How can a small helical protein cover an oily patch of methionine, leucine and tyrosine while accommodating the charged side chains around it? This is the problem posed by a site on a DUF4129 domain-containing protein from Candidatus Lokiarchaeota. All structures and effects described here are computed predictions, and real binding may differ.

Target sequence: MAKKKKGKSTGQSFDLSGKLKNIQTLVLTKRPKEAIAYQYMLFTMICGMKYREAKHPSQSIRDFAMTMVRNHSLNPANVYPFVQEVEHIIYGGRQPDNEAYQRSLERFGEVFREITGKKLPKL

Starting 73-residue minibinder: NIIEKIRKELLKELDVDIDNDSAYLLYLAEKALGIILEEAEKEGLSWEEIFDLYDEAFFIAIEVRDERKRRRQ

A model of the two together, with the target as the first chain:
């Protein structure tokens, strides 16, 4: 329970441009499912840092999202569509096309803004 | 350093019974994130330091997944 924090509160000075470039690189090198996984892990990392509640490996993607709604009041209209798309892409047999990929990025951006108050930078 | 710790810990997971490659990648990335957040607690890492470690750790997770795939061929 004795967590230490240095610096200011979360989200105030960081820039996700490098993270978005990583996502773009994964897509350009024909790894779109890896790009979706990276995006989802950014979501869980930001939640863990902001709410001090890390996702456990025993939780499904859906279980964690429900916990964020229940315990931290994330808007289900934002978070559920995001994680549903992640699940369909990760566990489904179909490769995401560019539209599905852009839709996922837009949904991540809405959830990111809700958690941090910041918009994703433009690529 | 923490990146070498992450690599060593993830290499212990080559035999985990997860067949879906994308699910396995998430499993590895989740384990790596747990290590990063534990270290952040102990050392008082900033958000910027945590995000930088995340980038390295995620690409290590890809490397470990690919190594498992190579060994199974």
């Amino acid at each position: 329970m004795a967590k230490k924090k240095k610096g200011k509160s979360t989200g105030q000075s960081f820039d996700l441009s490098g993270k978005l470039k990583n996502i773009q690189t994964l897509v350009l090198t024909k790894r779109p499912k890896e790009a979706i996984a990276y995006q989802y892990m950014l979501f869980t990392m930001i939640c863990g840092m902001k709410y001090r509640e890390a996702k456990h490996p025993s939780q499904s993607i859906r279980d964690f999202a429900m916990t964020m709604v229940r315990n931290h009041s994330l808007n289900p209209a934002n978070v559920y569509p995001f994680v549903q798309e992640v699940e369909h892409i990760i566990y489904g047999g179909r490769q995401p096309d560019n539209e599905a990929y852009q839709r996922s990025l837009e949904r991540f951006g809405e959830v990111f803004r809700e958690i941090t108050g910041k918009k994703l930078p433009k690529l | 350093n923490i990146i070498e710790k992450i690599r060593k810990e993830l290499l212990k997971e080559l035999d985990v019974d997860i067949d879906n490659d994308s699910a396995y990648l998430l499993y590895l990335a989740e384990k790596a994130l747990g290590i990063i957040l534990e270290e952040a607690e102990k050392e008082g890492l900033s958000w910027e330091e945590i995000f930088d470690l995340y980038d390295e750790a995620f690409f290590i997770a890809i490397e470990v997944r690919d190594e498992r795939k190579r060994r199974r061929q």

Each variant mutates the template, the best binder so far.

## Variant 1: positions 48 and 51

Is binding kept, gained or lost with glutamate 48 to aspartate and phenylalanine 51 to asparagine?

Prediction: Likely to lose some binding. Asn51 hydrogen-bonds to target Lys19 but gives up the ring's contacts with target Leu16, Met45 and Ile46. Position 48 is marginal before and after, so lost packing is the likelier cause, though neither mutation is isolated.

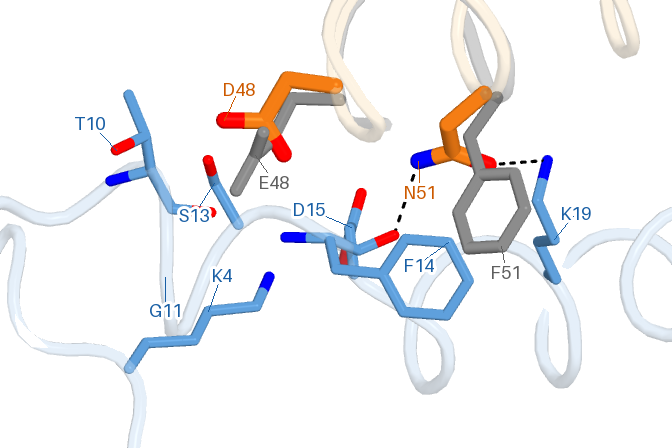
Phenylalanine 51 to asparagine and glutamate 48 to aspartate, old side chains gray and new orange, with target residues including Phe14 and Lys19 in blue. These views use one predicted model apiece and draw its polar contacts as dashes; only those that persist from model to model count as bonds in the text.

## Variant 2: positions 30 and 58

Do glutamate 30 to arginine and phenylalanine 58 to asparagine sacrifice binding strength?

Prediction: Yes, severely. In the template, Glu30 forms a salt bridge with target Lys55, and Phe58 rests on target Ala37 and Tyr38. The variant cannot be placed reliably, so charge repulsion and lost packing are only possible explanations.

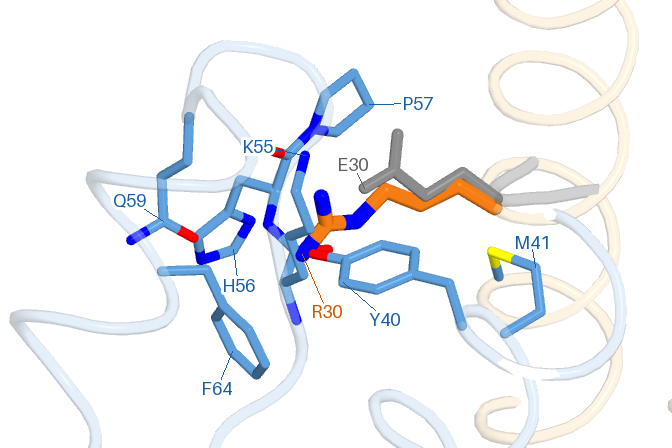
Glutamate 30 to arginine, overlaid on the template's pose near target Met41 and Lys55.

## Variant 3: position 58

Hypothetically, would phenylalanine 58 to leucine make binding worse or better?

Prediction: Far worse. No dependable bound arrangement emerges. Leucine is still hydrophobic, which suggests that the surface at target Ala37 and Tyr38 also needs the ring's size or flat shape.

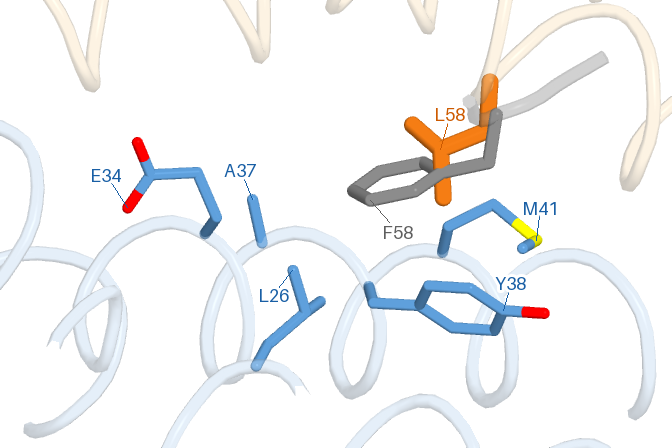
Phenylalanine 58 to leucine, beside target Ala37 and Tyr38.

## Variant 4: position 30

Statement: glutamate 30 to glutamine would impair recognition of the target. True?

Prediction: Not true; recognition improves. The neutral amide replaces the salt bridge to target Lys55 with a hydrogen bond and lies against target Pro57 instead of Met41. Binder Trp47 also gains target Gly48 and Arg52, although binder Ile50 loses its packing. An uncharged group may be easier to bury here. This variant becomes the template.

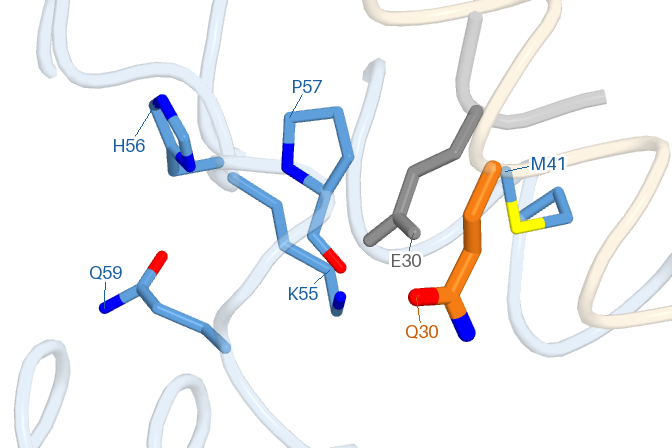
Glutamate 30 to glutamine, with target Lys55 and Pro57.

## Variant 5: position 58

With Gln30 in place, does phenylalanine 58 to leucine compromise recognition?

Prediction: Yes, greatly. Leu58 reaches target Tyr38 but not Ala37, and binder Trp47 loses its newly gained contacts. The smaller side chain appears to underfill the site.

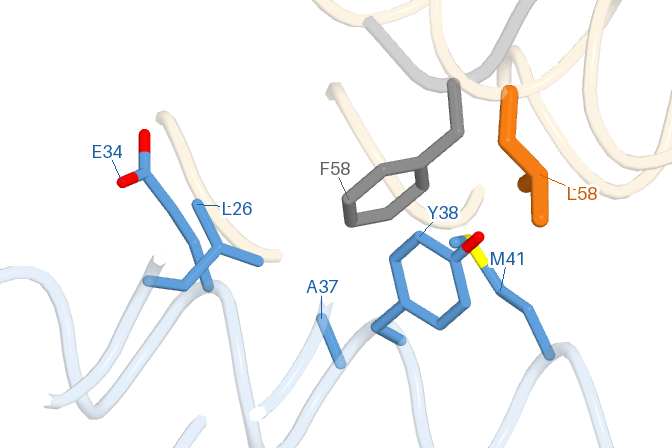
Phenylalanine 58 to leucine, among target Ala37, Tyr38 and Met41.

## Variant 6: positions 25 and 58

Is leucine 25 to isoleucine with phenylalanine 58 to tryptophan enhancing, neutral or detrimental for affinity?

Prediction: Strongly detrimental. Ile25 still meets target Glu34, while Trp58 keeps target Ala37 and Tyr38 and adds Met41. However, binder Ile62 loses target Glu34, and binder Gln30 loses target Pro57. The bulkier ring may displace its neighbours, but isoleucine could share the blame.

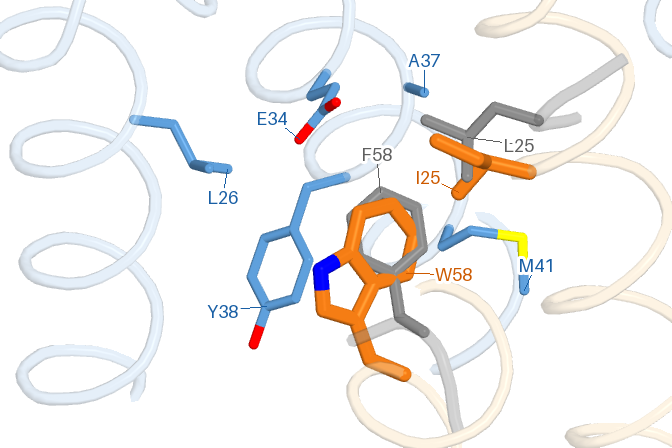
Phenylalanine 58 to tryptophan and leucine 25 to isoleucine, near target Glu34, Tyr38 and Met41.

## Variant 7: positions 23 and 51

Should we expect alanine 23 to glycine with phenylalanine 51 to leucine to keep, gain or lose binding?

Prediction: Likely to lose some binding. Gly23 lacks the methyl group that rests on target Tyr91. Leu51 retains target Lys19 and Met45 but not Leu42 or Met49. Either loss of nonpolar surface could be responsible.

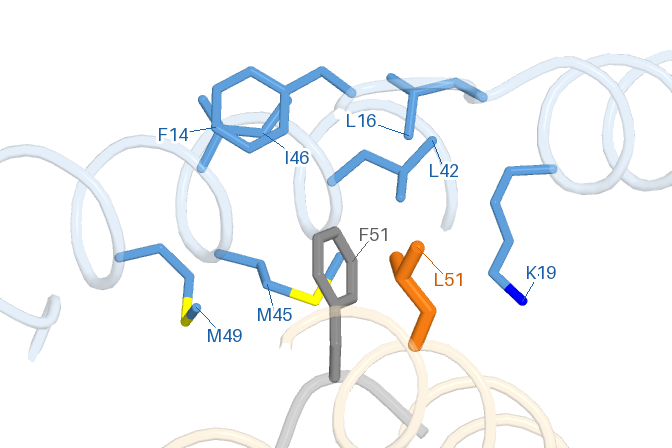
Phenylalanine 51 to leucine, with target Lys19, Leu42, Met45 and Met49.

## Variant 8: position 51

Does phenylalanine 51 to tyrosine sacrifice binding strength?

Prediction: Yes, strength falls. Tyr51 keeps target Lys19, Met45 and Met49 and adds a backbone hydrogen bond with that lysine, but loses target Leu42. The hydroxyl may keep the ring from settling into this largely oily patch.

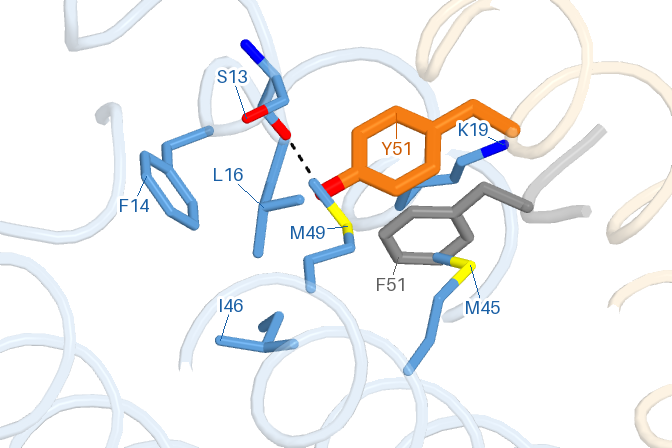
Phenylalanine 51 to tyrosine, beside target Lys19, Met45 and Met49.

## Variant 9: positions 52 and 65

Would aspartate 52 to asparagine with arginine 65 to methionine make binding worse or better?

Prediction: Better. Met65 stays against target Glu34 without arginine's salt bridge, and a new bridge joins binder Asp66 to target Arg31. Position 52 only grazes target Lys19 in either form. Removing a positive charge near target Arg31 may help, though neither mutation is tested alone. Both enter the template.

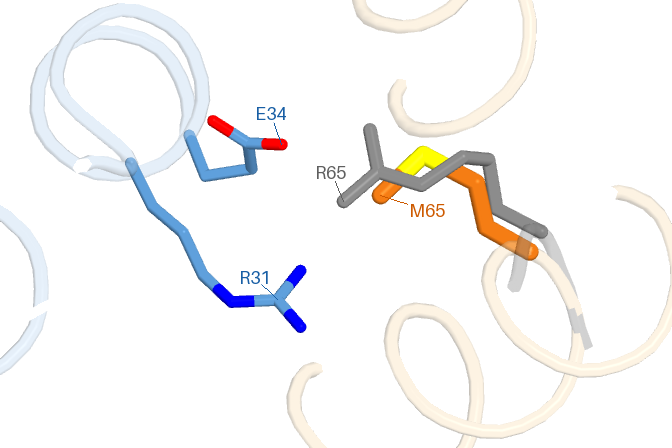
Arginine 65 to methionine, with target Arg31 and Glu34.

## Variant 10: position 26

Statement: leucine 26 to asparagine in the binder would impair recognition. True?

Prediction: Not true; recognition stays about steady. Packing against target Ile90 gives way to a hydrogen bond with target Tyr91, apparently an even exchange. The template keeps leucine.

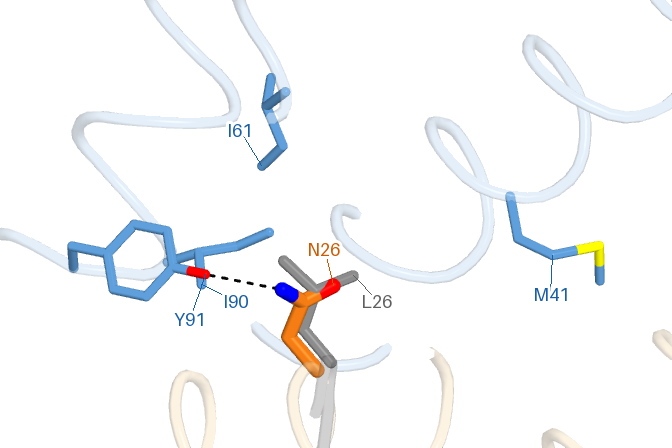
Leucine 26 to asparagine, near target Ile90 and Tyr91.

## Variant 11: positions 48 and 58

Do glutamate 48 to aspartate and phenylalanine 58 to proline compromise recognition?

Prediction: Yes, severely. The original residues touch target Ser13 from position 48, and target Ala37 and Tyr38 from position 58; the variant's placement is uncertain. Proline removes the aromatic ring and probably distorts the helix, although its effect is not isolated.

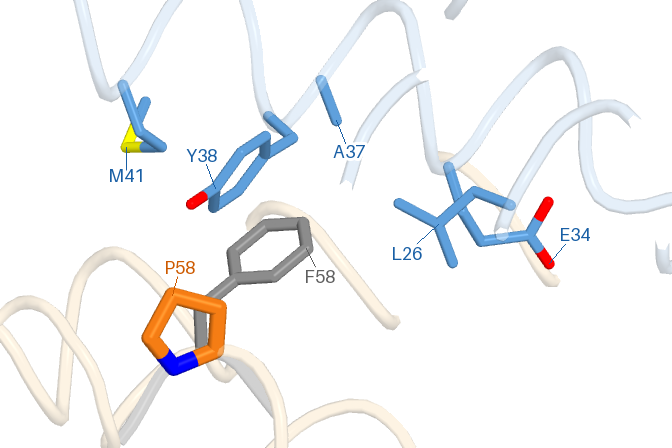
Phenylalanine 58 to proline, overlaid on the template's pose beside target Ala37 and Tyr38.

## Variant 12: position 58

Classify the effect of phenylalanine 58 to asparagine on affinity: enhancing, neutral or detrimental?

Prediction: Strongly detrimental. This mutation alone leaves no trustworthy model of the complex. A small polar amide presumably cannot replace the ring against target Ala37 and Tyr38.

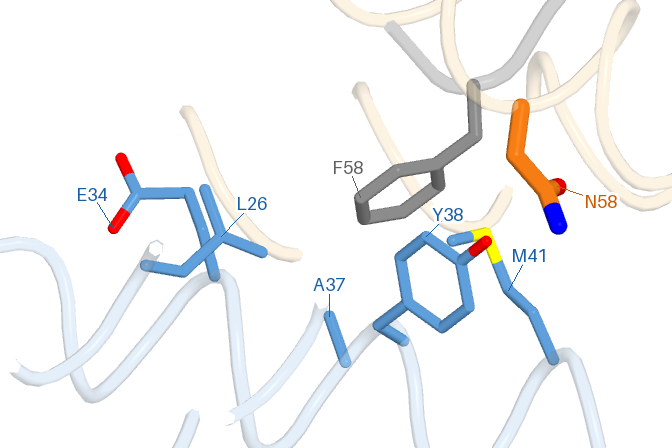
Phenylalanine 58 to asparagine, with target Ala37, Tyr38 and Met41.

## Variant 13: position 33

Is leucine 33 to isoleucine expected to keep, gain or lose binding?

Prediction: Likely to lose a great deal. Leu33 only brushes target Met45 and Lys55, whereas Ile33 sits against target Met41. Binder Trp47 loses target Ala54, and binder Phe59 loses target Tyr38. These shifts hardly explain so large a drop; branching close to the backbone may suit the helix poorly.

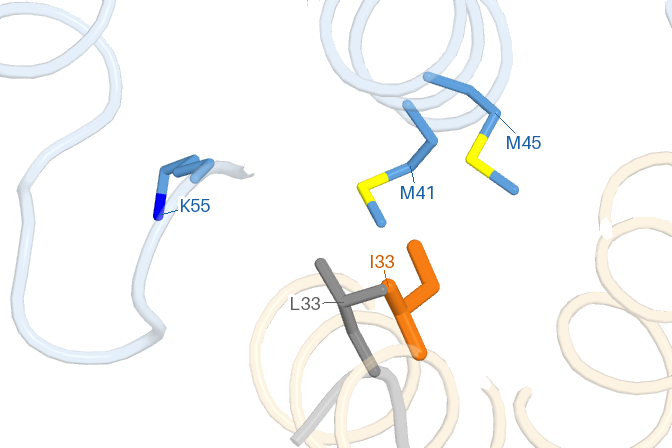
Leucine 33 to isoleucine, among target Met41, Met45 and Lys55.

## Variant 14: position 26

Does leucine 26 to phenylalanine in the binder sacrifice binding strength?

Prediction: No, strength improves. Phe26 keeps target Ile90 and extends to target Tyr40 and Ile61, while binder Asn20 gains a hydrogen bond to the backbone of target Tyr91. The ring seems to fill hydrophobic space beyond leucine's reach. It joins the template.

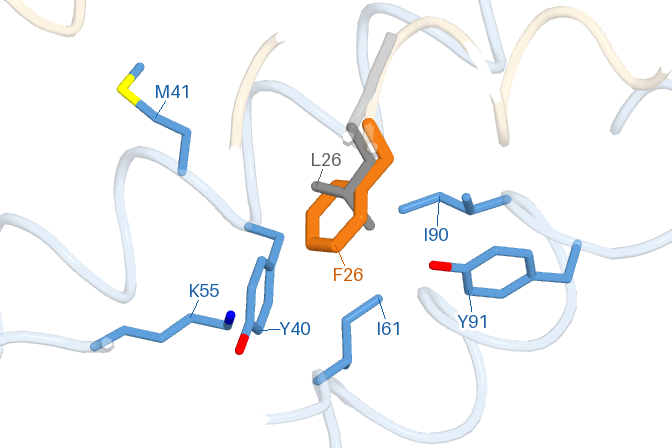
Leucine 26 to phenylalanine, with target Tyr40, Ile61 and Ile90.

## Variant 15: positions 30 and 54

Would glutamine 30 to methionine with tyrosine 54 to phenylalanine make binding worse or better?

Prediction: Neither, to any clear degree. Met30 trades the hydrogen bond to target Lys55 for packing against that lysine and target Met41, keeping Pro57. Phe54 covers target Met41 and Met45 as tyrosine does, suggesting that the hydroxyl matters little. The template is unchanged.

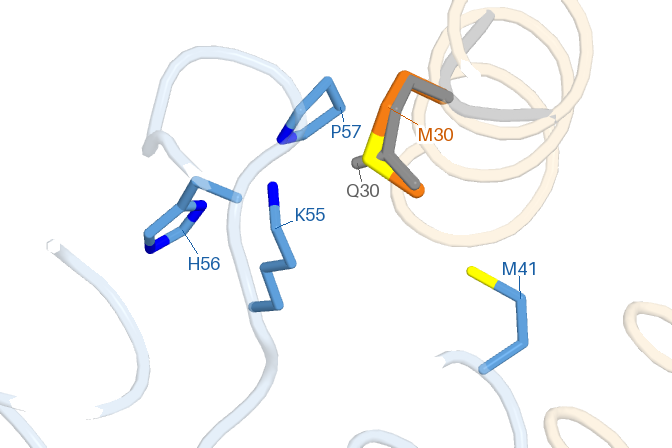
Glutamine 30 to methionine, near target Met41, Lys55 and Pro57.

## Variant 16: positions 51 and 66

Statement: phenylalanine 51 to serine with aspartate 66 to methionine would impair recognition. True?

Prediction: True, recognition suffers. Ser51 hydrogen-bonds to target Lys19 but abandons target Leu42, Met45 and Met49, and Met66 cannot keep the salt bridge to target Arg31. Both losses may contribute.

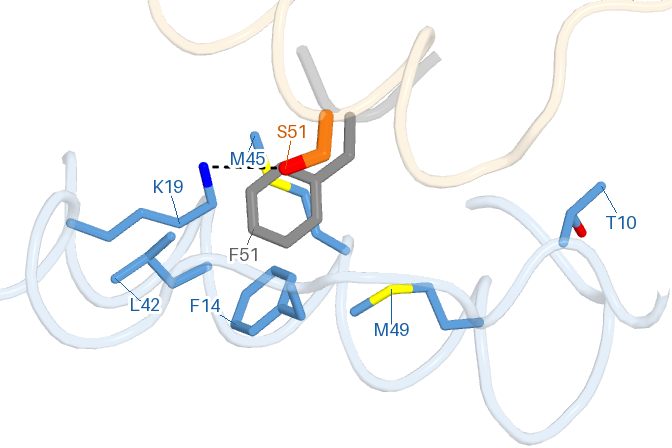
Phenylalanine 51 to serine, with target Lys19, Leu42, Met45 and Met49.

## What the predictions favor

The best design is variant 14, predicted to bind far better than the start. It carries leucine 26 to phenylalanine, glutamate 30 to glutamine, aspartate 52 to asparagine and arginine 65 to methionine.

Final sequence: NIIEKIRKELLKELDVDIDNDSAYLFYLAQKALGIILEEAEKEGLSWEEIFNLYDEAFFIAIEVMDERKRRRQ

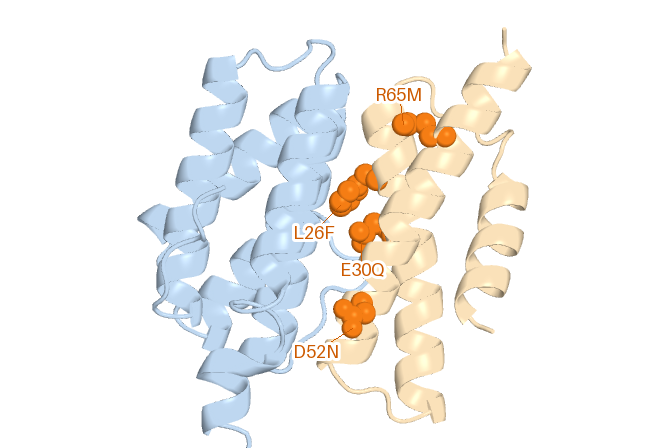
The final complex, with the target pale blue, the binder pale orange and side chains that differ from the start as orange spheres.

The predictions favor an interface carried by well-fitted aromatic rings. Binder Phe58 covers target Ala37 and Tyr38, binder Phe51 covers target Leu42, Met45 and Met49, and binder Phe26 reaches target Tyr40, Ile61 and Ile90. The binder's Trp47, Tyr54 and Phe59 add packing and its Asp55 pairs with target Lys19, though none of these is tested alone.

Around this core, the models prefer an uncharged glutamine or methionine at binder position 30. They also favor binder Met65, introduced together with Asn52, while binder Asp66 pairs with target Arg31.

The changes to avoid in the binder are isoleucine at 33 and replacement of Phe51 or, especially, Phe58. Every variant that alters either ring is predicted to bind less well, even when it gains a hydrogen bond or offers a larger side chain.